The target is the mRNA interferase RelE/StbE from Nocardiopsaceae, or possibly one domain of it: MTDQAYAVRFDAPAAKQVGKLDKPVQRRVLDKAHALAKDPRPPGCVQIKGAVDLWRVRVGDYRIVYTIRDGELLVLVLSVAHRGEVYRNL

The starting binder is a nanobody (VHH): EVQLVESGGGVVQPGGSLRLSCAASGFIIISYDMNWYRQAAGIERELIASISTSGTTGYVDSVKGRFTISRDNSENTMYLQMNSLRAEDTGLYYCTAFLIIREGGDIDLISYWGQGTLVTVSS

The predicted pose of the binder on its target:
Amino acid sequence: MTDQAYAVRFDAPAAKQVGKLDKPVQRRVLDKAHALAKDPRPPGCVQIKGAVDLWRVRVGDYRIVYTIRDGELLVLVLSVAHRGEVYRNL
Amino acid sequence: EVQLVESGGGVVQPGGSLRLSCAASGFIIISYDMNWYRQAAGIERELIASISTSGTTGYVDSVKGRFTISRDNSENTMYLQMNSLRAEDTGLYYCTAFLIIREGGDIDLISYWGQGTLVTVSS
Repeated sequence: MTDQAYAVRFDAPAAKQVGKLDKPVQRRVLDKAHALAKDPRPPGCVQIKGAVDLWRVRVGDYRIVYTIRDGELLVLVLSVAHRGEVYRNL
Repeated sequence: EVQLVESGGGVVQPGGSLRLSCAASGFIIISYDMNWYRQAAGIERELIASISTSGTTGYVDSVKGRFTISRDNSENTMYLQMNSLRAEDTGLYYCTAFLIIREGGDIDLISYWGQGTLVTVSS
């Protein structure tokens, strides 16, 4: 009946990054993460090479970097940063 | 056994109206933000309407003035009234429930998604 959805968690560093965003941007980030629960590999996602199974999606000028643990049905968000700074914090 | 079950989709002519319902079971919607998404063929699902726990609503520009989201916590149900329908409104409409838990420095999302109800607007 109901499709399985992934749990979505922002680890403490990513949650802190979210808390520093303007509230409208913060909400858009959380809405994007809610959509990842349904489909963690949506159109427009990018797999980041050279690291342990990292993925990235866009929210305006910001990027969400996350990993997917299919066996646990978990999306773990590791970073939420402006597009010019996303790799600096990884 | 959490479920969100959409109903009320169908085929209508341009300018027509439909009312979608989203019945929740296995949880009580009062503490959840509720949303409608739609997905047209070949494109990504888009958020079109939202209603918060306090009743604050939001809409994308393409549906403002035509669509009205509402919730009835006593019936554990959310609705989308769609008026002045256009061909571009054709798509699969999903209801969702969304709760943000902020605890111990982390953010956890509880996300429930329905299976969708099809709306076709054609002459």

Residues are numbered sequentially along each chain, not by an antibody scheme. The site combines a target strand, Val8 to Phe10, with a helix bearing Arg27, Leu30, Asp31 and His34. The binder's CDR3 loop pairs with the strand, while its framework residues Tyr37 and Trp113 rest against the helix. All structures and binding effects described here are computed predictions, and none has been measured. Each mutant is built on and compared with the baseline, the best design up to that point.

The first mutant has leucine in place of Phe98, a CDR3 residue that lies against target Arg27, Leu30 and His34. It is superior by the score and becomes the baseline. Leu98 keeps only the His34 contact, while target Arg27 trades its salt bridge with binder Asp33 for a hydrogen bond with binder Ser50. The smaller side chain may let the surfaces settle together more comfortably.

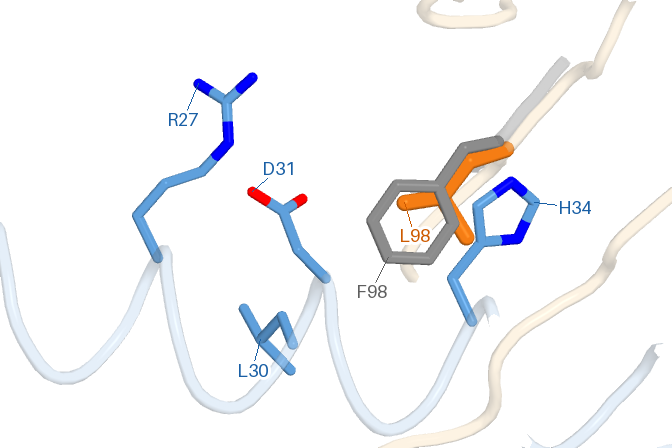
Leucine in place of Phe98, with the old side chain gray, the new one orange, and target Arg27, Leu30, Asp31 and His34 blue. Throughout, dashed lines are the polar contacts of just the one model drawn; the description keeps to bonds found in a majority of the models.

Next comes histidine in place of Gly105, which in CDR3 grazes target Asp11, Ala12 and Ala15. By the score, this mutant is far inferior. No reliable bound arrangement emerges, perhaps because the loop needs glycine's flexibility or lacks room for a ring.

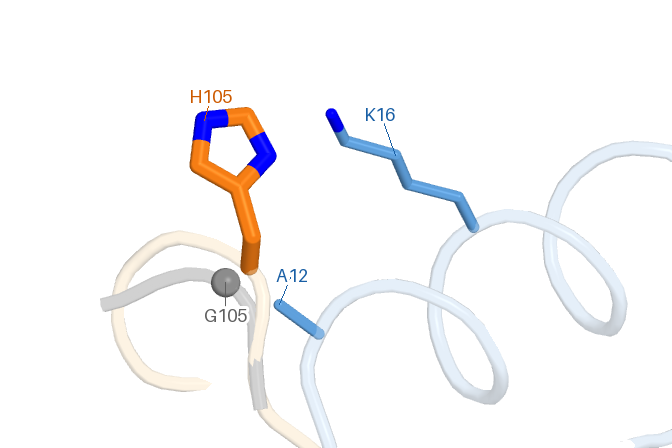
Histidine in place of Gly105, near target Ala12 and Lys16.

Leu109 of CDR3 forms a backbone hydrogen bond with target Val8 and nestles among Val8, Phe10 and Ala33. With phenylalanine in its place, the design is far inferior by the score. The complex cannot be modelled with confidence; a rigid ring plausibly suits this hydrophobic patch less well than leucine does.

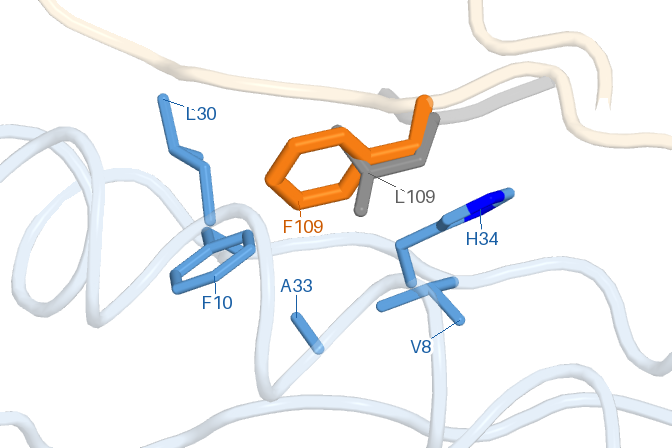
Phenylalanine in place of Leu109, overlaid on the earlier pose beside target Val8, Phe10 and Ala33.

A double mutant in CDR3 has arginine in place of Ile100, which brushes target Leu30, and threonine in place of Asp106, which contacts target Asp11 and hydrogen-bonds to the Ala12 backbone. The pair proves far inferior by the score, and its placement on the target is uncertain. A charge beside nonpolar Leu30 could be costly, but the two effects cannot be separated.

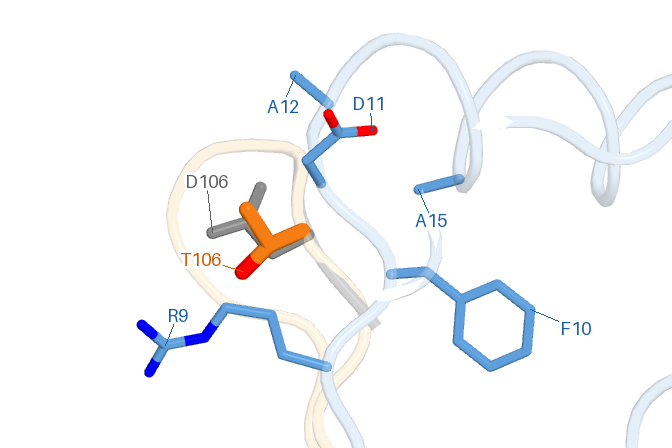
Threonine in place of Asp106, with target Asp11, Ala12 and Ala15.

Another mutant combines arginine in place of Ser50, the CDR2 partner of target Arg27, with glutamine in place of Arg102, a CDR3 residue at the fringe of target Gln26 and Leu30. It is inferior by the score. Arg50 forms a salt bridge with target Asp31 but sits close to the positive Arg27, and Gln102 makes no lasting contact. Repulsion may outweigh the new bridge, though either mutation could be responsible.

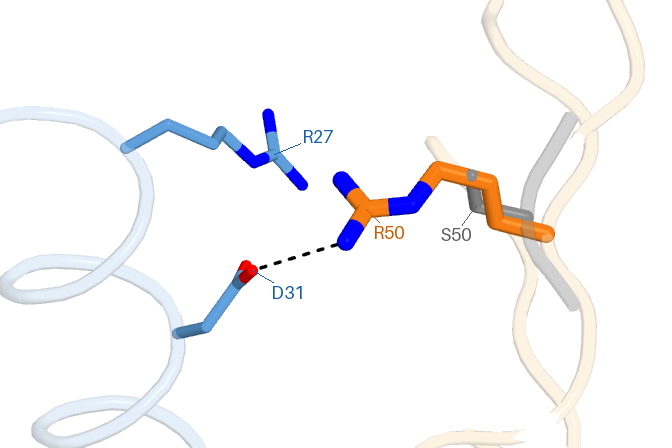
Arginine in place of Ser50, with target Arg27 and Asp31.

Isoleucine in place of Leu109 moves the branch point of the side chain that meets target Val8, Phe10 and Ala33. The result is far inferior by the score. The backbone bond to Val8 survives, but Ile109 packs only against Phe10; binder Ser50 also loses target Arg27, and binder Trp113 loses target Ala35. The two isomers are similarly hydrophobic, so shape is the likely difference.

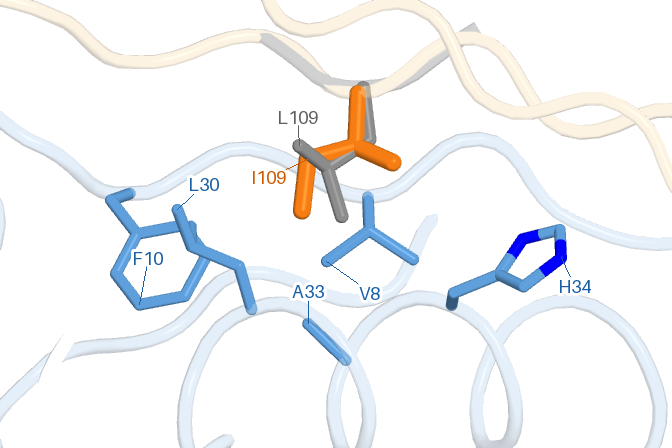
Isoleucine in place of Leu109, with target Val8, Phe10 and Ala33.

Valine in place of Asp106 alters the residue that touches target Asp11 and bonds to the Ala12 backbone, this time with no accompanying mutation. This mutant is far superior by the score, and Val106 joins Leu98 in the baseline. Valine gives up the hydrogen bond but still lies against Asp11. Removing a negative charge beside an acidic residue probably repays that loss, and valine's preference for extended backbone may help the neighboring strand pairing.

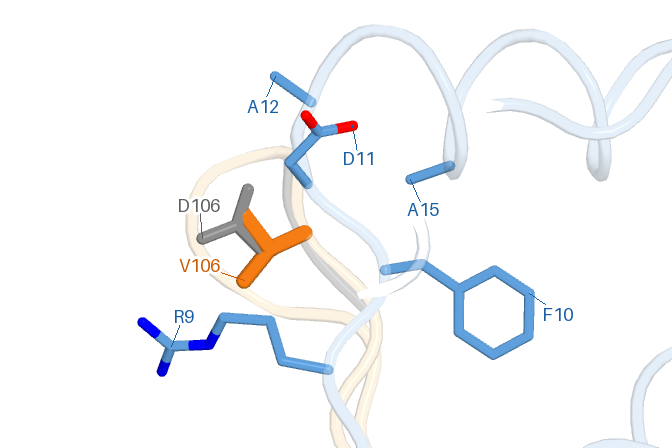
Valine in place of Asp106, with target Asp11, Ala12 and Ala15.

Ser111 of CDR3 hydrogen-bonds to target His34. Aspartate in its place gives a design far inferior by the score, with no dependable model of the complex. Binder side chains crowd around His34, so a larger, charged group may be hard to bury there.

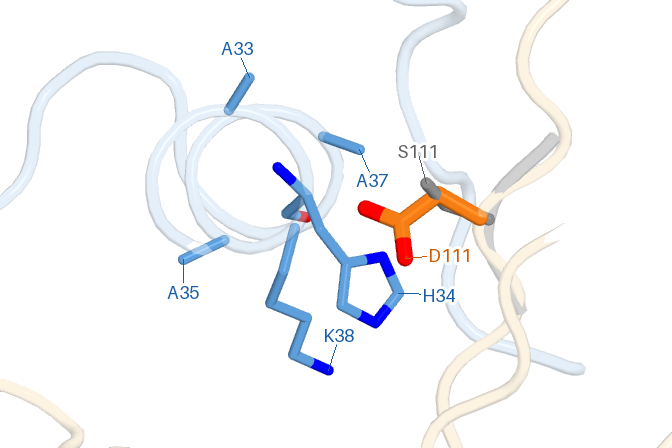
Aspartate in place of Ser111, overlaid on the earlier pose near target Ala33, His34 and Lys38.

The next mutation is tyrosine in place of Ile107, a CDR3 residue that pairs with the backbone of target Phe10 and packs against Phe10, Ala15 and Val18. By the score it is far inferior. Tyrosine keeps the same contacts, so they do not explain the drop, although its bulk may strain the fit.

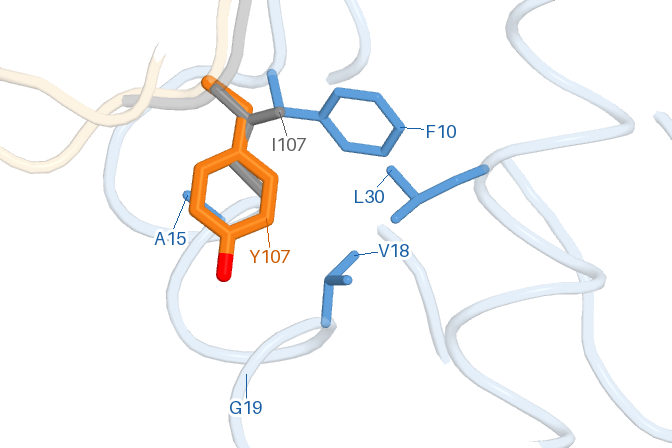
Tyrosine in place of Ile107, with target Phe10, Ala15 and Val18.

Lysine in place of Asp33 is now paired with phenylalanine in place of Leu109. In this baseline, Asp33 of CDR1 has no regular partner, and Leu109 touches target Val8, Phe10, Ala33 and His34. The combination is inferior by the score. Lys33 forms a salt bridge with target Asp31, while Phe109 retains leucine's contacts and adds target Leu30. The ring can thus be accommodated in this background, but extra contacts need not make a better design.

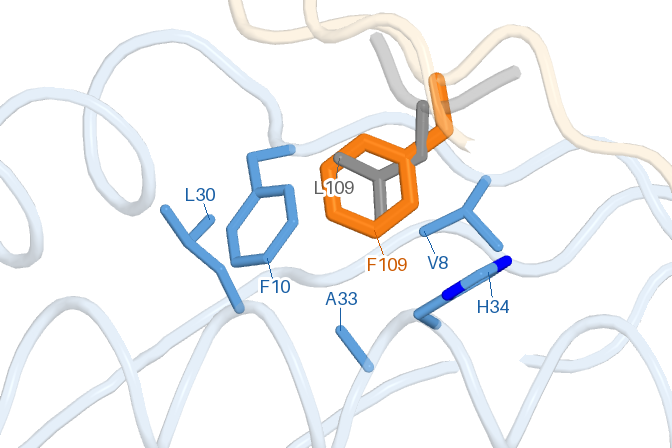
Phenylalanine in place of Leu109, with target Val8, Phe10, Leu30, Ala33 and His34.

Arginine in place of Leu109 brings a long, charged side chain to the same patch of target Val8, Phe10, Ala33 and His34. The mutant is far inferior by the score and finds no convincing position on the target. Burying a charge among largely nonpolar groups is the probable cost.

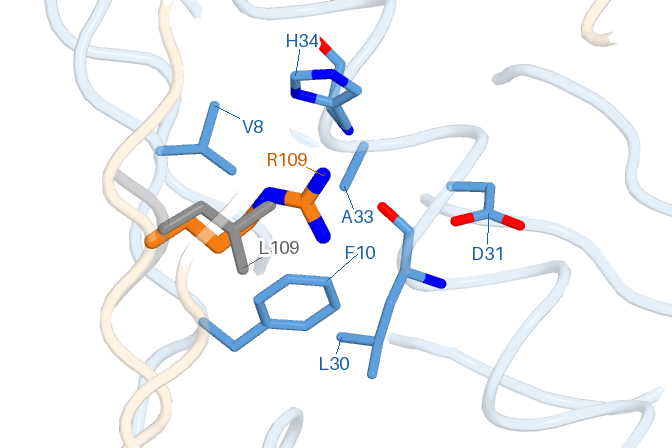
Arginine in place of Leu109, overlaid on the earlier pose among target Val8, Phe10, Ala33 and His34.

The following mutant carries asparagine in place of Ser31 in CDR1 and arginine in place of Gly58 in CDR2. Neither original residue touches the target consistently. It is superior by the score, and both mutations enter the baseline. Asn31 remains without a partner, whereas Arg58 forms a salt bridge with target Asp31 and lies along target Arg27 despite their like charges. These contacts suggest that Arg58 contributes more, but neither mutation is tested alone.

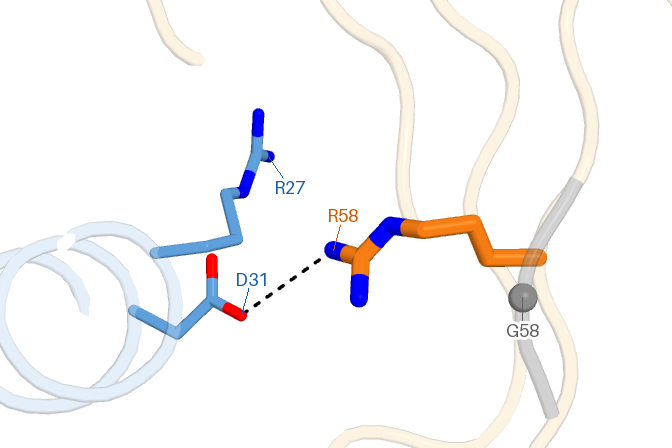
Arginine in place of Gly58, with target Arg27 and Asp31.

Asparagine in place of Arg58, that partner of target Arg27 and Asp31, is then combined with aspartate in place of Tyr112, a CDR3 residue in light contact with target His34. Together they are far inferior by the score, and the bound arrangement is unresolved. The cause could be removal of the salt bridge, a new charge near His34, or both.

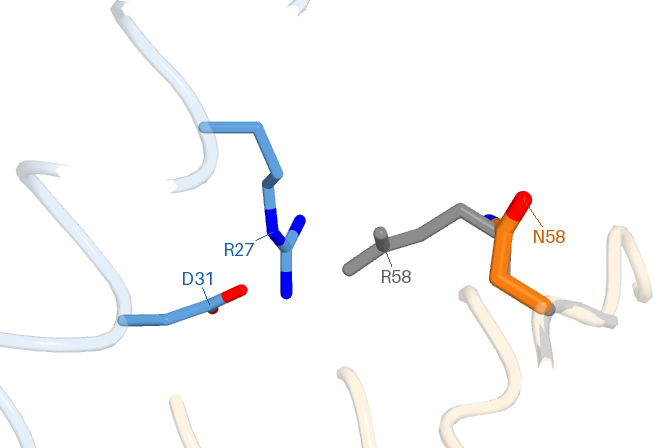
Asparagine in place of Arg58, overlaid on the earlier pose beside target Arg27 and Asp31.

Another pairing puts tyrosine in place of Asn35, a CDR1 residue that skims target Arg27 and His34, and aspartate in place of Arg58, which bridges to target Asp31. This design is far inferior by the score. Both new residues make only glancing contact. Binder Tyr37 and Leu47 lose their hold on Asp31, and the salt bridge from binder Asp33 to Arg27, present again in the baseline, disappears. Charge reversal near Asp31 may loosen this region, though the bulky tyrosine could also do so.

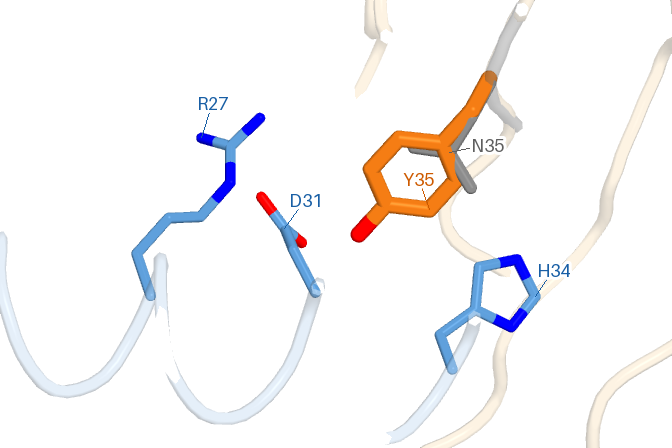
Tyrosine in place of Asn35, with target Arg27, Asp31 and His34.

Glutamine in place of Asp33 neutralizes the binder's side of that salt bridge with target Arg27. By the score the mutant is about level with the baseline, which keeps Asp33. Gln33 hydrogen-bonds to target Asp31 instead, so one polar contact seems to compensate for the other.

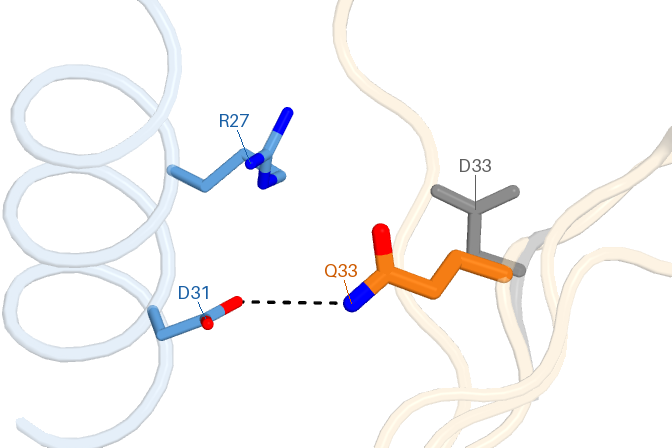
Glutamine in place of Asp33, with target Arg27 and Asp31.

Tyrosine in place of Arg102 changes a CDR3 residue that only just reaches target Gln26 and Leu30. The score is essentially unchanged, and the baseline stands. Tyr102 merely grazes Leu30, as befits a position at the edge of the interface.

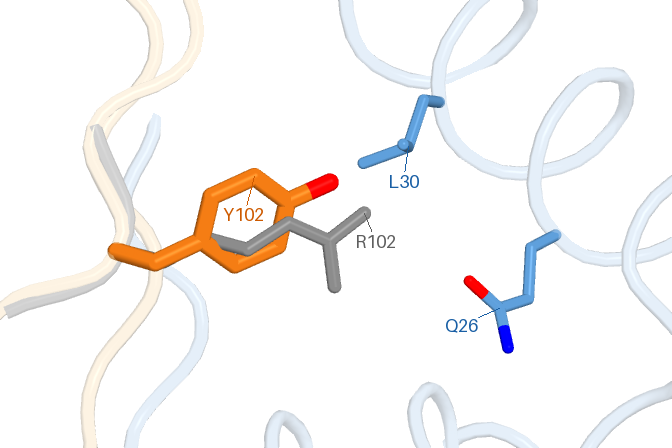
Tyrosine in place of Arg102, with target Gln26 and Leu30.

The best design overall carries Asn31, Arg58, Leu98 and Val106. It is far superior to the start by the score, and its interface is predicted with confidence. Its sequence is: EVQLVESGGGVVQPGGSLRLSCAASGFIIINYDMNWYRQAAGIERELIASISTSGTTRYVDSVKGRFTISRDNSENTMYLQMNSLRAEDTGLYYCTALLIIREGGVIDLISYWGQGTLVTVSS

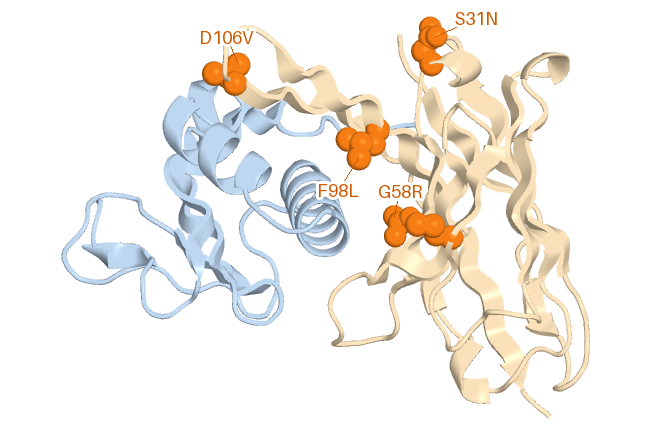
The whole final complex, with the target pale blue, the binder pale orange and the side chains that differ from the start as orange spheres.

Against this target, the predictions favor a CDR3 that pairs with the target strand through the backbones of Ile107 and Leu109, with Asp108 between them bridging to target Arg9. Shape appears to matter as much as hydrophobicity: isoleucine is preferred to tyrosine at 107, and leucine to isoleucine, phenylalanine or arginine at 109. Just before this segment, they favor glycine at 105 and valine over aspartate at 106, beside target Asp11.

On the helix, the favored binder surrounds target His34 with Tyr37, Thr96, Trp113, leucine at 98 and a small, neutral hydrogen-bonding residue at 111. Arginine at 58 appears to suit target Asp31, although it is only ever changed alongside another residue, and mutants that bridge to Asp31 from 33 or 50 do not come out ahead. Binder position 33 tolerates glutamine, and 102 tolerates tyrosine. The changes to avoid, by these predictions, are added bulk at 105 or 107, a negative charge at 106 or 111, and a different shape or charge at 109.